# Fitting a nanobody to the surface of RraB

The surface covered by the binder in this tutorial is a patch of helices, strands and loops on ribonuclease E inhibitor RraB from Paracoccaceae. The binder is a nanobody with three variable loops, CDR1, CDR2 and CDR3. Every structure and binding effect here is computed, and none is an experimental observation.

The target sequence: MSDHAELKRENAKILRKLAKELDLSQPREIEFAAAFPTREQAQQAADYLNARAQSRALRATVIAAGDDFDCVLRVHMVPDLYDITDIESVLAEATDRFDGFETAWDFPG

The starting nanobody: QVQLQESGGGLVQAGGSLRLSCAVSGISFSLADLYWYRQAPGKQRELVAIINIYGDTDYADSAKGRFTISRDNTKNTVYLQMDNLKPEDTAVYYCNAGKFFDEYWGQGTQVTVSS

Residues are numbered sequentially along each chain, not by an antibody scheme. Each candidate carries mutations to the working design, the best so far, and is compared with it. We begin with the starting nanobody, which the model cannot place reliably on RraB.

## CDR1 and CDR3

What happens with leucine in place of Ser28 in CDR1 and, in CDR3, aspartate in place of Gly98, serine in place of Lys99 and tyrosine in place of Phe101? Predicted affinity falls, and the candidate is dropped. Neither design has a dependable binding position, so contacts cannot explain the difference.

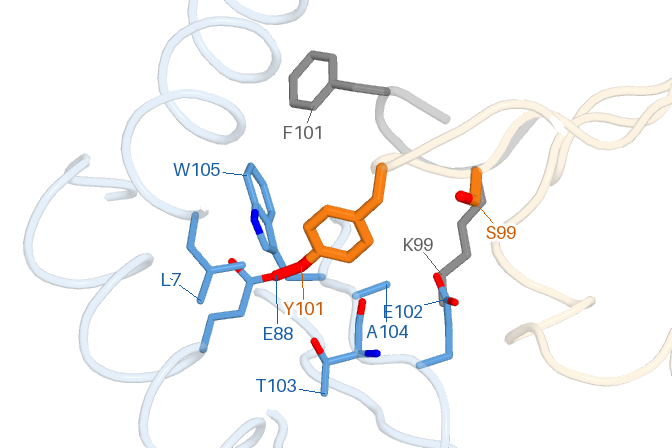
Tyrosine in place of Phe101 and serine in place of Lys99 near the target's Glu88 and Trp105, with the old binder laid onto the new pose (old side chains gray, new ones orange, target residues blue). Dashes in these pictures mark polar contacts in a single prediction; the text follows the consensus of the predictions, so the two can differ.

How does CDR1 take valine in place of Leu31 and glutamine in place of Asp33? The pair is predicted to be deleterious. Placement remains uncertain, leaving no structural explanation, and the starting nanobody stays.

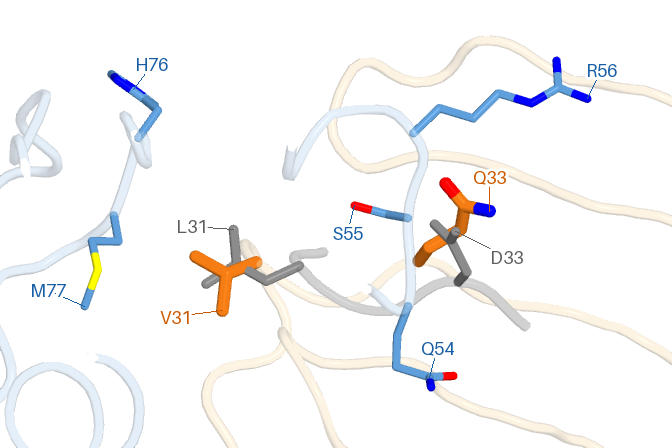
Glutamine in place of Asp33 and valine in place of Leu31, with the target's Ser55, Arg56 and Met77.

What about asparagine in place of Leu31, with alanine in place of Lys99? Predicted affinity rises sharply, and this becomes the working design. The nanobody now settles into a credible position. Its Asn31 rests against the target's Met77, Val78 and Asp83, and hydrogen-bonds to Asp83 and the Val78 backbone, which a leucine side chain cannot do. The binder's Ala99 only grazes the target's Gln54. Shedding the long, charged lysine may also help, but the two mutations arrive together and cannot be credited separately.

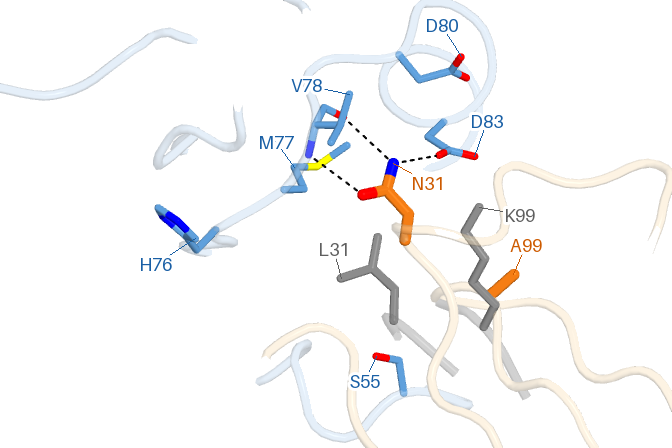
Asparagine in place of Leu31 and alanine in place of Lys99, with the target's Met77, Val78 and Asp83.

## Position 31 in CDR1

What does serine in place of Asn31 do? Predicted binding is much weaker, and the model loses confidence in the complex. Serine is polar too, but probably too short to bridge the target's Val78 backbone and Asp83 as the amide does.

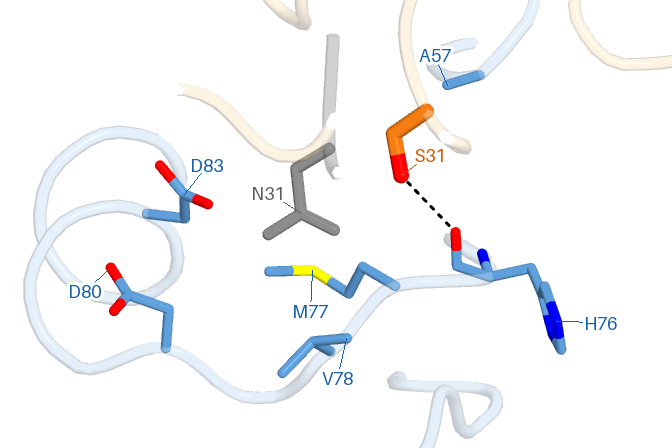
Serine in place of Asn31, with the target's Met77, Val78 and Asp83.

And isoleucine in place of Asn31? This candidate is expected to be a far weaker binder, again with no reliable placement. Isoleucine offers bulk but no side-chain hydrogen bonds. Taken with serine, it suggests that the site needs both reach and polarity, and Asn31 stays.

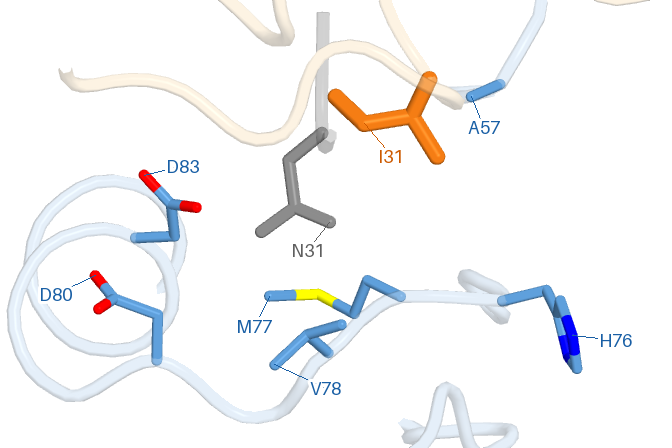
Isoleucine in place of Asn31, with the target's Met77, Val78 and Asp83.

## The flanks of CDR3

What follows from arginine in place of Asp102? The mutation is predicted to strengthen binding and joins the working design. The aspartate sits near the target's Asp86, where like charges repel, whereas arginine forms a salt bridge with it.

The rest of the interface shifts too. The binder's Phe100 gains a backbone hydrogen bond to the target's Ser55, and its Phe101 reaches the target's Leu73. In CDR2, Ile53 loses contact with the target's Ala57, and Tyr54 loses its hydrogen bond to the target's His76 backbone.

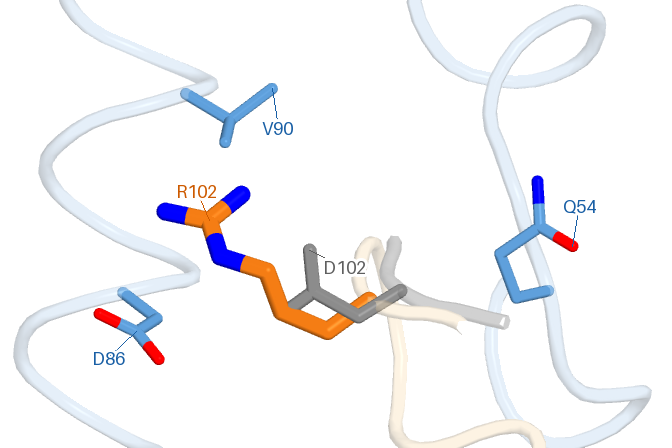
Arginine in place of Asp102, with the target's Gln54, Asp86 and Val90.

How does the loop respond to phenylalanine in place of Gly98? Predicted affinity falls steeply, so the candidate is set aside. The glycine lightly brushes the target's Gln54 and Ser55, while with phenylalanine no trustworthy complex emerges. There is probably too little room for a ring.

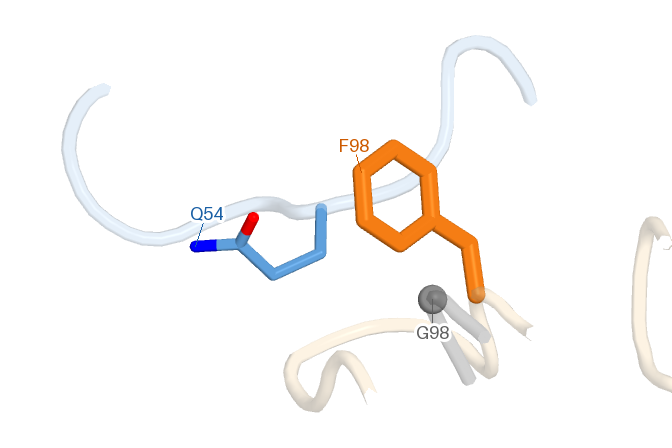
Phenylalanine in place of Gly98, with the target's Gln54.

What is the effect of alanine in place of Arg102? It is predicted to weaken binding, and arginine is retained. Alanine just skims the target's Gln54 and cannot pair with its Asp86. The Ser55 and Leu73 contacts that came with arginine disappear as well. Since alanine also avoids the repulsion, the positive side chain seems to contribute something of its own.

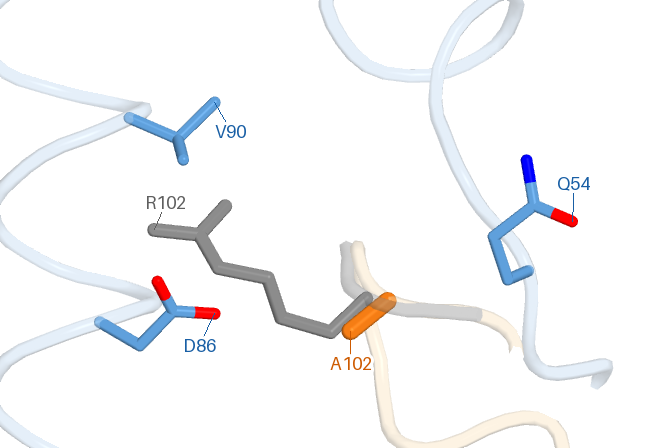
Alanine in place of Arg102, with the target's Gln54, Asp86 and Val90.

And alanine in place of Gly98? Predicted binding is stronger, and the mutation is carried forward. The added methyl group turns a glancing contact with the target's Gln54 into real packing, although the binder's Asp33 no longer rests on the target's Ser55. Alanine plausibly fills a gap too small for phenylalanine, and may also stiffen the loop.

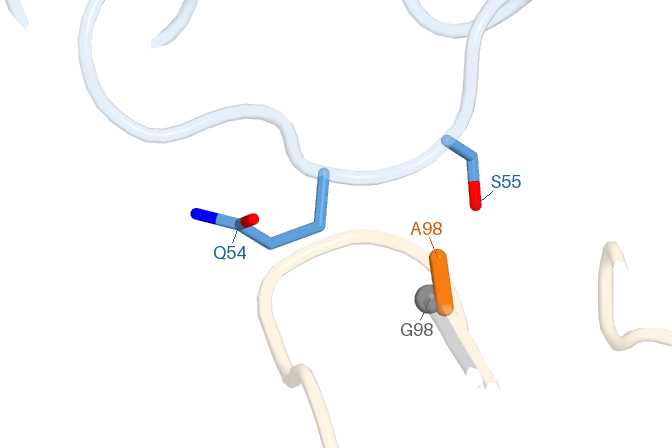
Alanine in place of Gly98, with the target's Gln54 and Ser55.

## The CDR3 tip and neighbouring loops

What comes of lysine in place of Ser28, phenylalanine in place of Tyr54, and tyrosine in place of both Phe100 and Phe101? The combination is predicted to be beneficial, and all four mutations enter the working design. The binder's Lys28 keeps the serine's contact with the target's Asp80 and extends to its Val78. In CDR2, Phe54 lies against the target's His76, as the tyrosine did.

The binder's Tyr100 preserves the earlier ring's packing on the target's Leu58, Val75, Met77, Asp83 and Ile87, along with backbone hydrogen bonds to Gln54 and Ser55, and adds a hydrogen bond to the His76 backbone. The binder's Tyr101 occupies the same largely hydrophobic site as its predecessor, lined by the target's Leu49, Arg52, Ala53, Leu58, Leu73, Ile87 and Val90. This candidate alone cannot show which mutation matters.

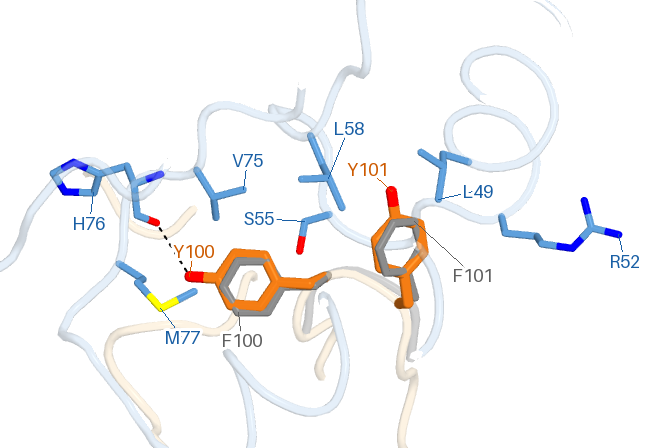
Tyrosine in place of Phe100 and Phe101, with the target's Leu49, Arg52, Leu58, Val75 and His76.

What happens on going back to phenylalanine in place of Tyr100? The mutation is predicted to be neutral, and the working design keeps tyrosine. The hydrogen bond to the target's His76 goes, as does contact between the binder's Ile50 and the target's Arg56, but ring packing and backbone pairing persist. The hydroxyl therefore seems to add little.

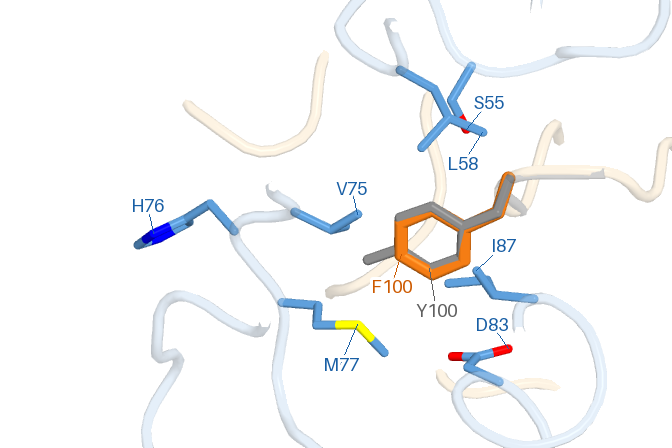
Phenylalanine in place of Tyr100, with the target's Leu58, Val75, His76 and Ile87.

How does a candidate fare with proline in place of Ser30, glutamine in place of Asn31, threonine in place of Asp58 in CDR2, and tryptophan in place of Tyr100? Predicted affinity falls dramatically, and the binding position becomes uncertain. The binder's Ser30 and Asp58 were only marginal contacts, with the target's Val78 and Arg56 respectively. Glutamine may overshoot asparagine's partners, tryptophan may crowd the tyrosine's site, or proline may distort CDR1, but no single cause is isolated.

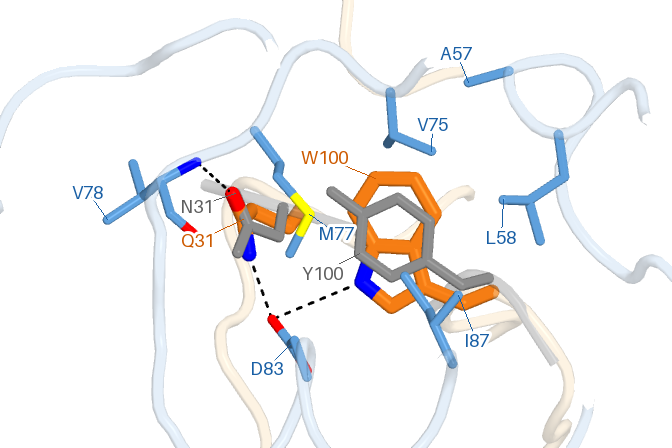
Tryptophan in place of Tyr100 and glutamine in place of Asn31, with the target's Leu58, Val75, Val78 and Asp83.

What about glutamine in place of Tyr100? It is predicted to be strongly deleterious. The backbone still pairs with the target's Gln54 and Ser55, and the side chain still meets its Asp83 and Ile87, but the contacts with its Leu58, Val75, His76 and Met77 vanish. The binder's Ile50, Ile53 and Ala98 lose contacts too, while its Asn31 and Tyr101 gain some. Since phenylalanine serves as well as tyrosine, the likely deficit is the ring's hydrophobic packing.

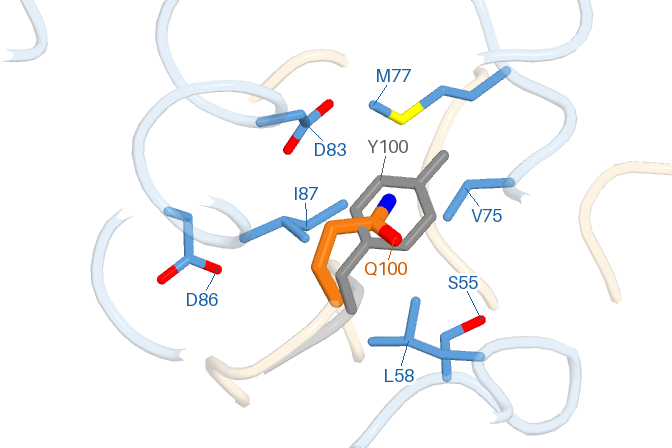
Glutamine in place of Tyr100, with the target's Leu58, Val75, Met77 and Ile87.

What results from glycine in place of Ala99 and glutamine in place of Tyr101? Predicted binding is far weaker, with no convincing complex. The alanine makes only slight contact with the target's Ser55 and Asp83, whereas the tyrosine fills a broad hydrophobic site. Losing that ring is a plausible cause, though glycine could also loosen the loop.

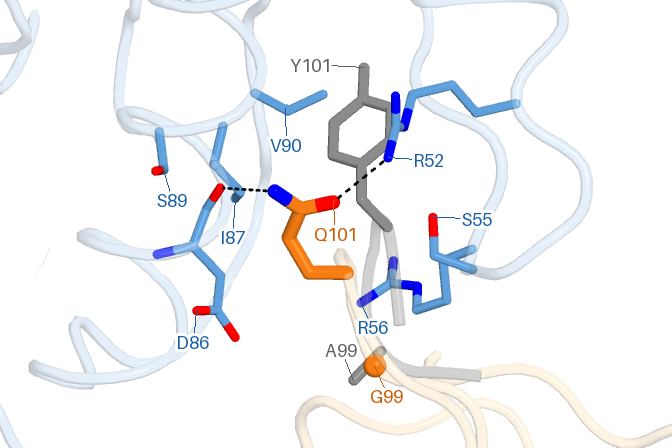
Glutamine in place of Tyr101 and glycine in place of Ala99, with the target's Arg52, Ser55, Ile87 and Val90.

## Across the three loops

What does arginine in place of Lys28 do in CDR1? Predicted affinity is essentially unchanged, so lysine stays. Both side chains lie against the target's Val78 and Asp80, and arginine adds a salt bridge to Asp80. The contacts do not explain why this brings no gain, though charge pairs exposed to water often contribute little.

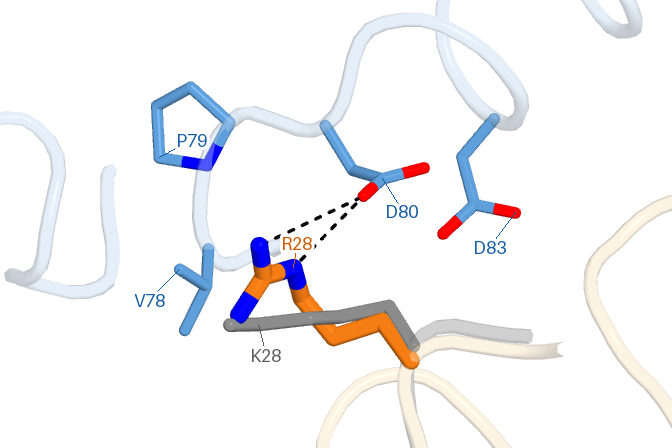
Arginine in place of Lys28, with the target's Val78, Pro79 and Asp80.

How about tyrosine in place of Asn31, glutamine in place of Asp33, and leucine in place of both Ala98 and Ala99? The candidate is expected to be a much weaker binder and cannot be placed with confidence. It replaces Asn31 and Asp33, which hydrogen-bond to the target's Val78 and Arg56 backbones respectively, and enlarges two small CDR3 residues. Crowding and lost hydrogen bonds could both contribute.

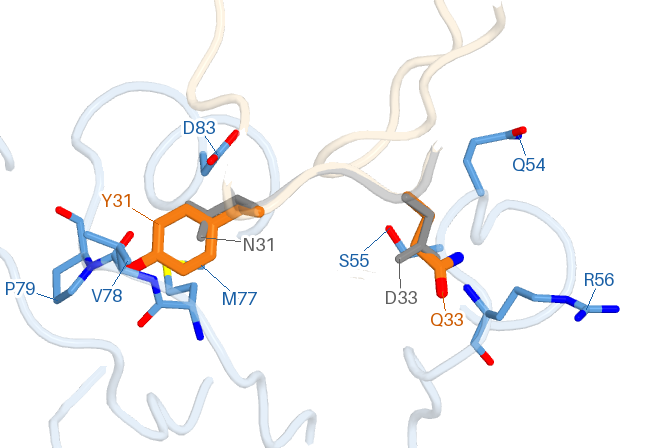
Tyrosine in place of Asn31 and glutamine in place of Asp33, with the target's Arg56, Val78 and Asp83, shown with the variant laid onto the earlier design's pose.

And isoleucine in place of Asn31, threonine in place of Ile53, and phenylalanine in place of both Tyr100 and Tyr101? The set is predicted to weaken binding greatly, leaving no reliable position. Phenylalanine has been accommodated at both CDR3 sites, so suspicion falls on isoleucine at 31, which alone caused a large predicted loss earlier. Threonine may also disturb the packing of the binder's Ile53 on the target's His76.

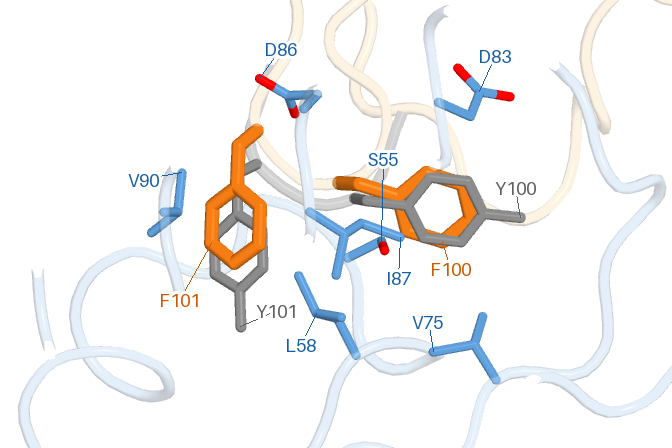
Phenylalanine in place of Tyr100 and Tyr101, with the target's Leu58, Val75, Ile87 and Val90.

## What RraB wants from a binder

The best design overall is the working design, which differs from the start by Lys28, Asn31, Phe54, Ala98, Ala99, Tyr100, Tyr101 and Arg102. Its predicted binding is far stronger, and its interface is modelled with confidence.

Its sequence: QVQLQESGGGLVQAGGSLRLSCAVSGIKFSNADLYWYRQAPGKQRELVAIINIFGDTDYADSAKGRFTISRDNTKNTVYLQMDNLKPEDTAVYYCNAAAYYREYWGQGTQVTVSS

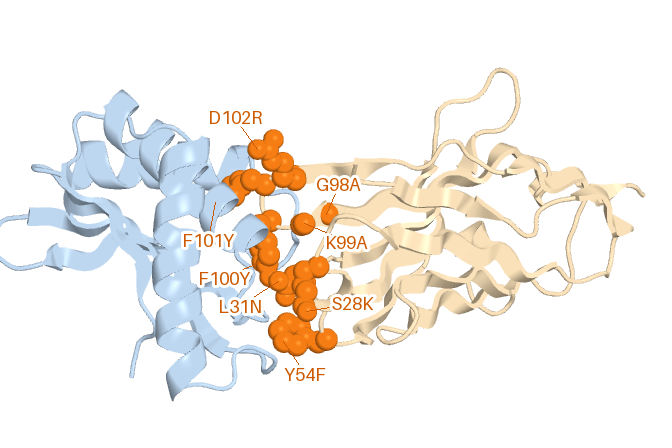
The whole final complex, with the target pale blue, the binder pale orange and side chains that differ from the start as orange spheres.

The predictions favor aromatic rings at binder positions 100 and 101, covering the hydrophobic surface around the target's Leu58 and Ile87 while the CDR3 backbone pairs with its Gln54 and Ser55. Tyrosine and phenylalanine serve about equally at 100, and both fit at 101. The predictions also favor asparagine at 31, bridging the target's Val78 backbone and Asp83, arginine at 102 opposite its Asp86, and alanine at 98 against its Gln54. Alanine at 99 and phenylalanine at 54 belong to the best design but are never tested alone, and position 28 accepts either lysine or arginine.

The predictions argue against a shorter or purely hydrophobic side chain at 31, a bulky one at 98, glutamine instead of the ring at 100, and an acidic residue facing the target's Asp86.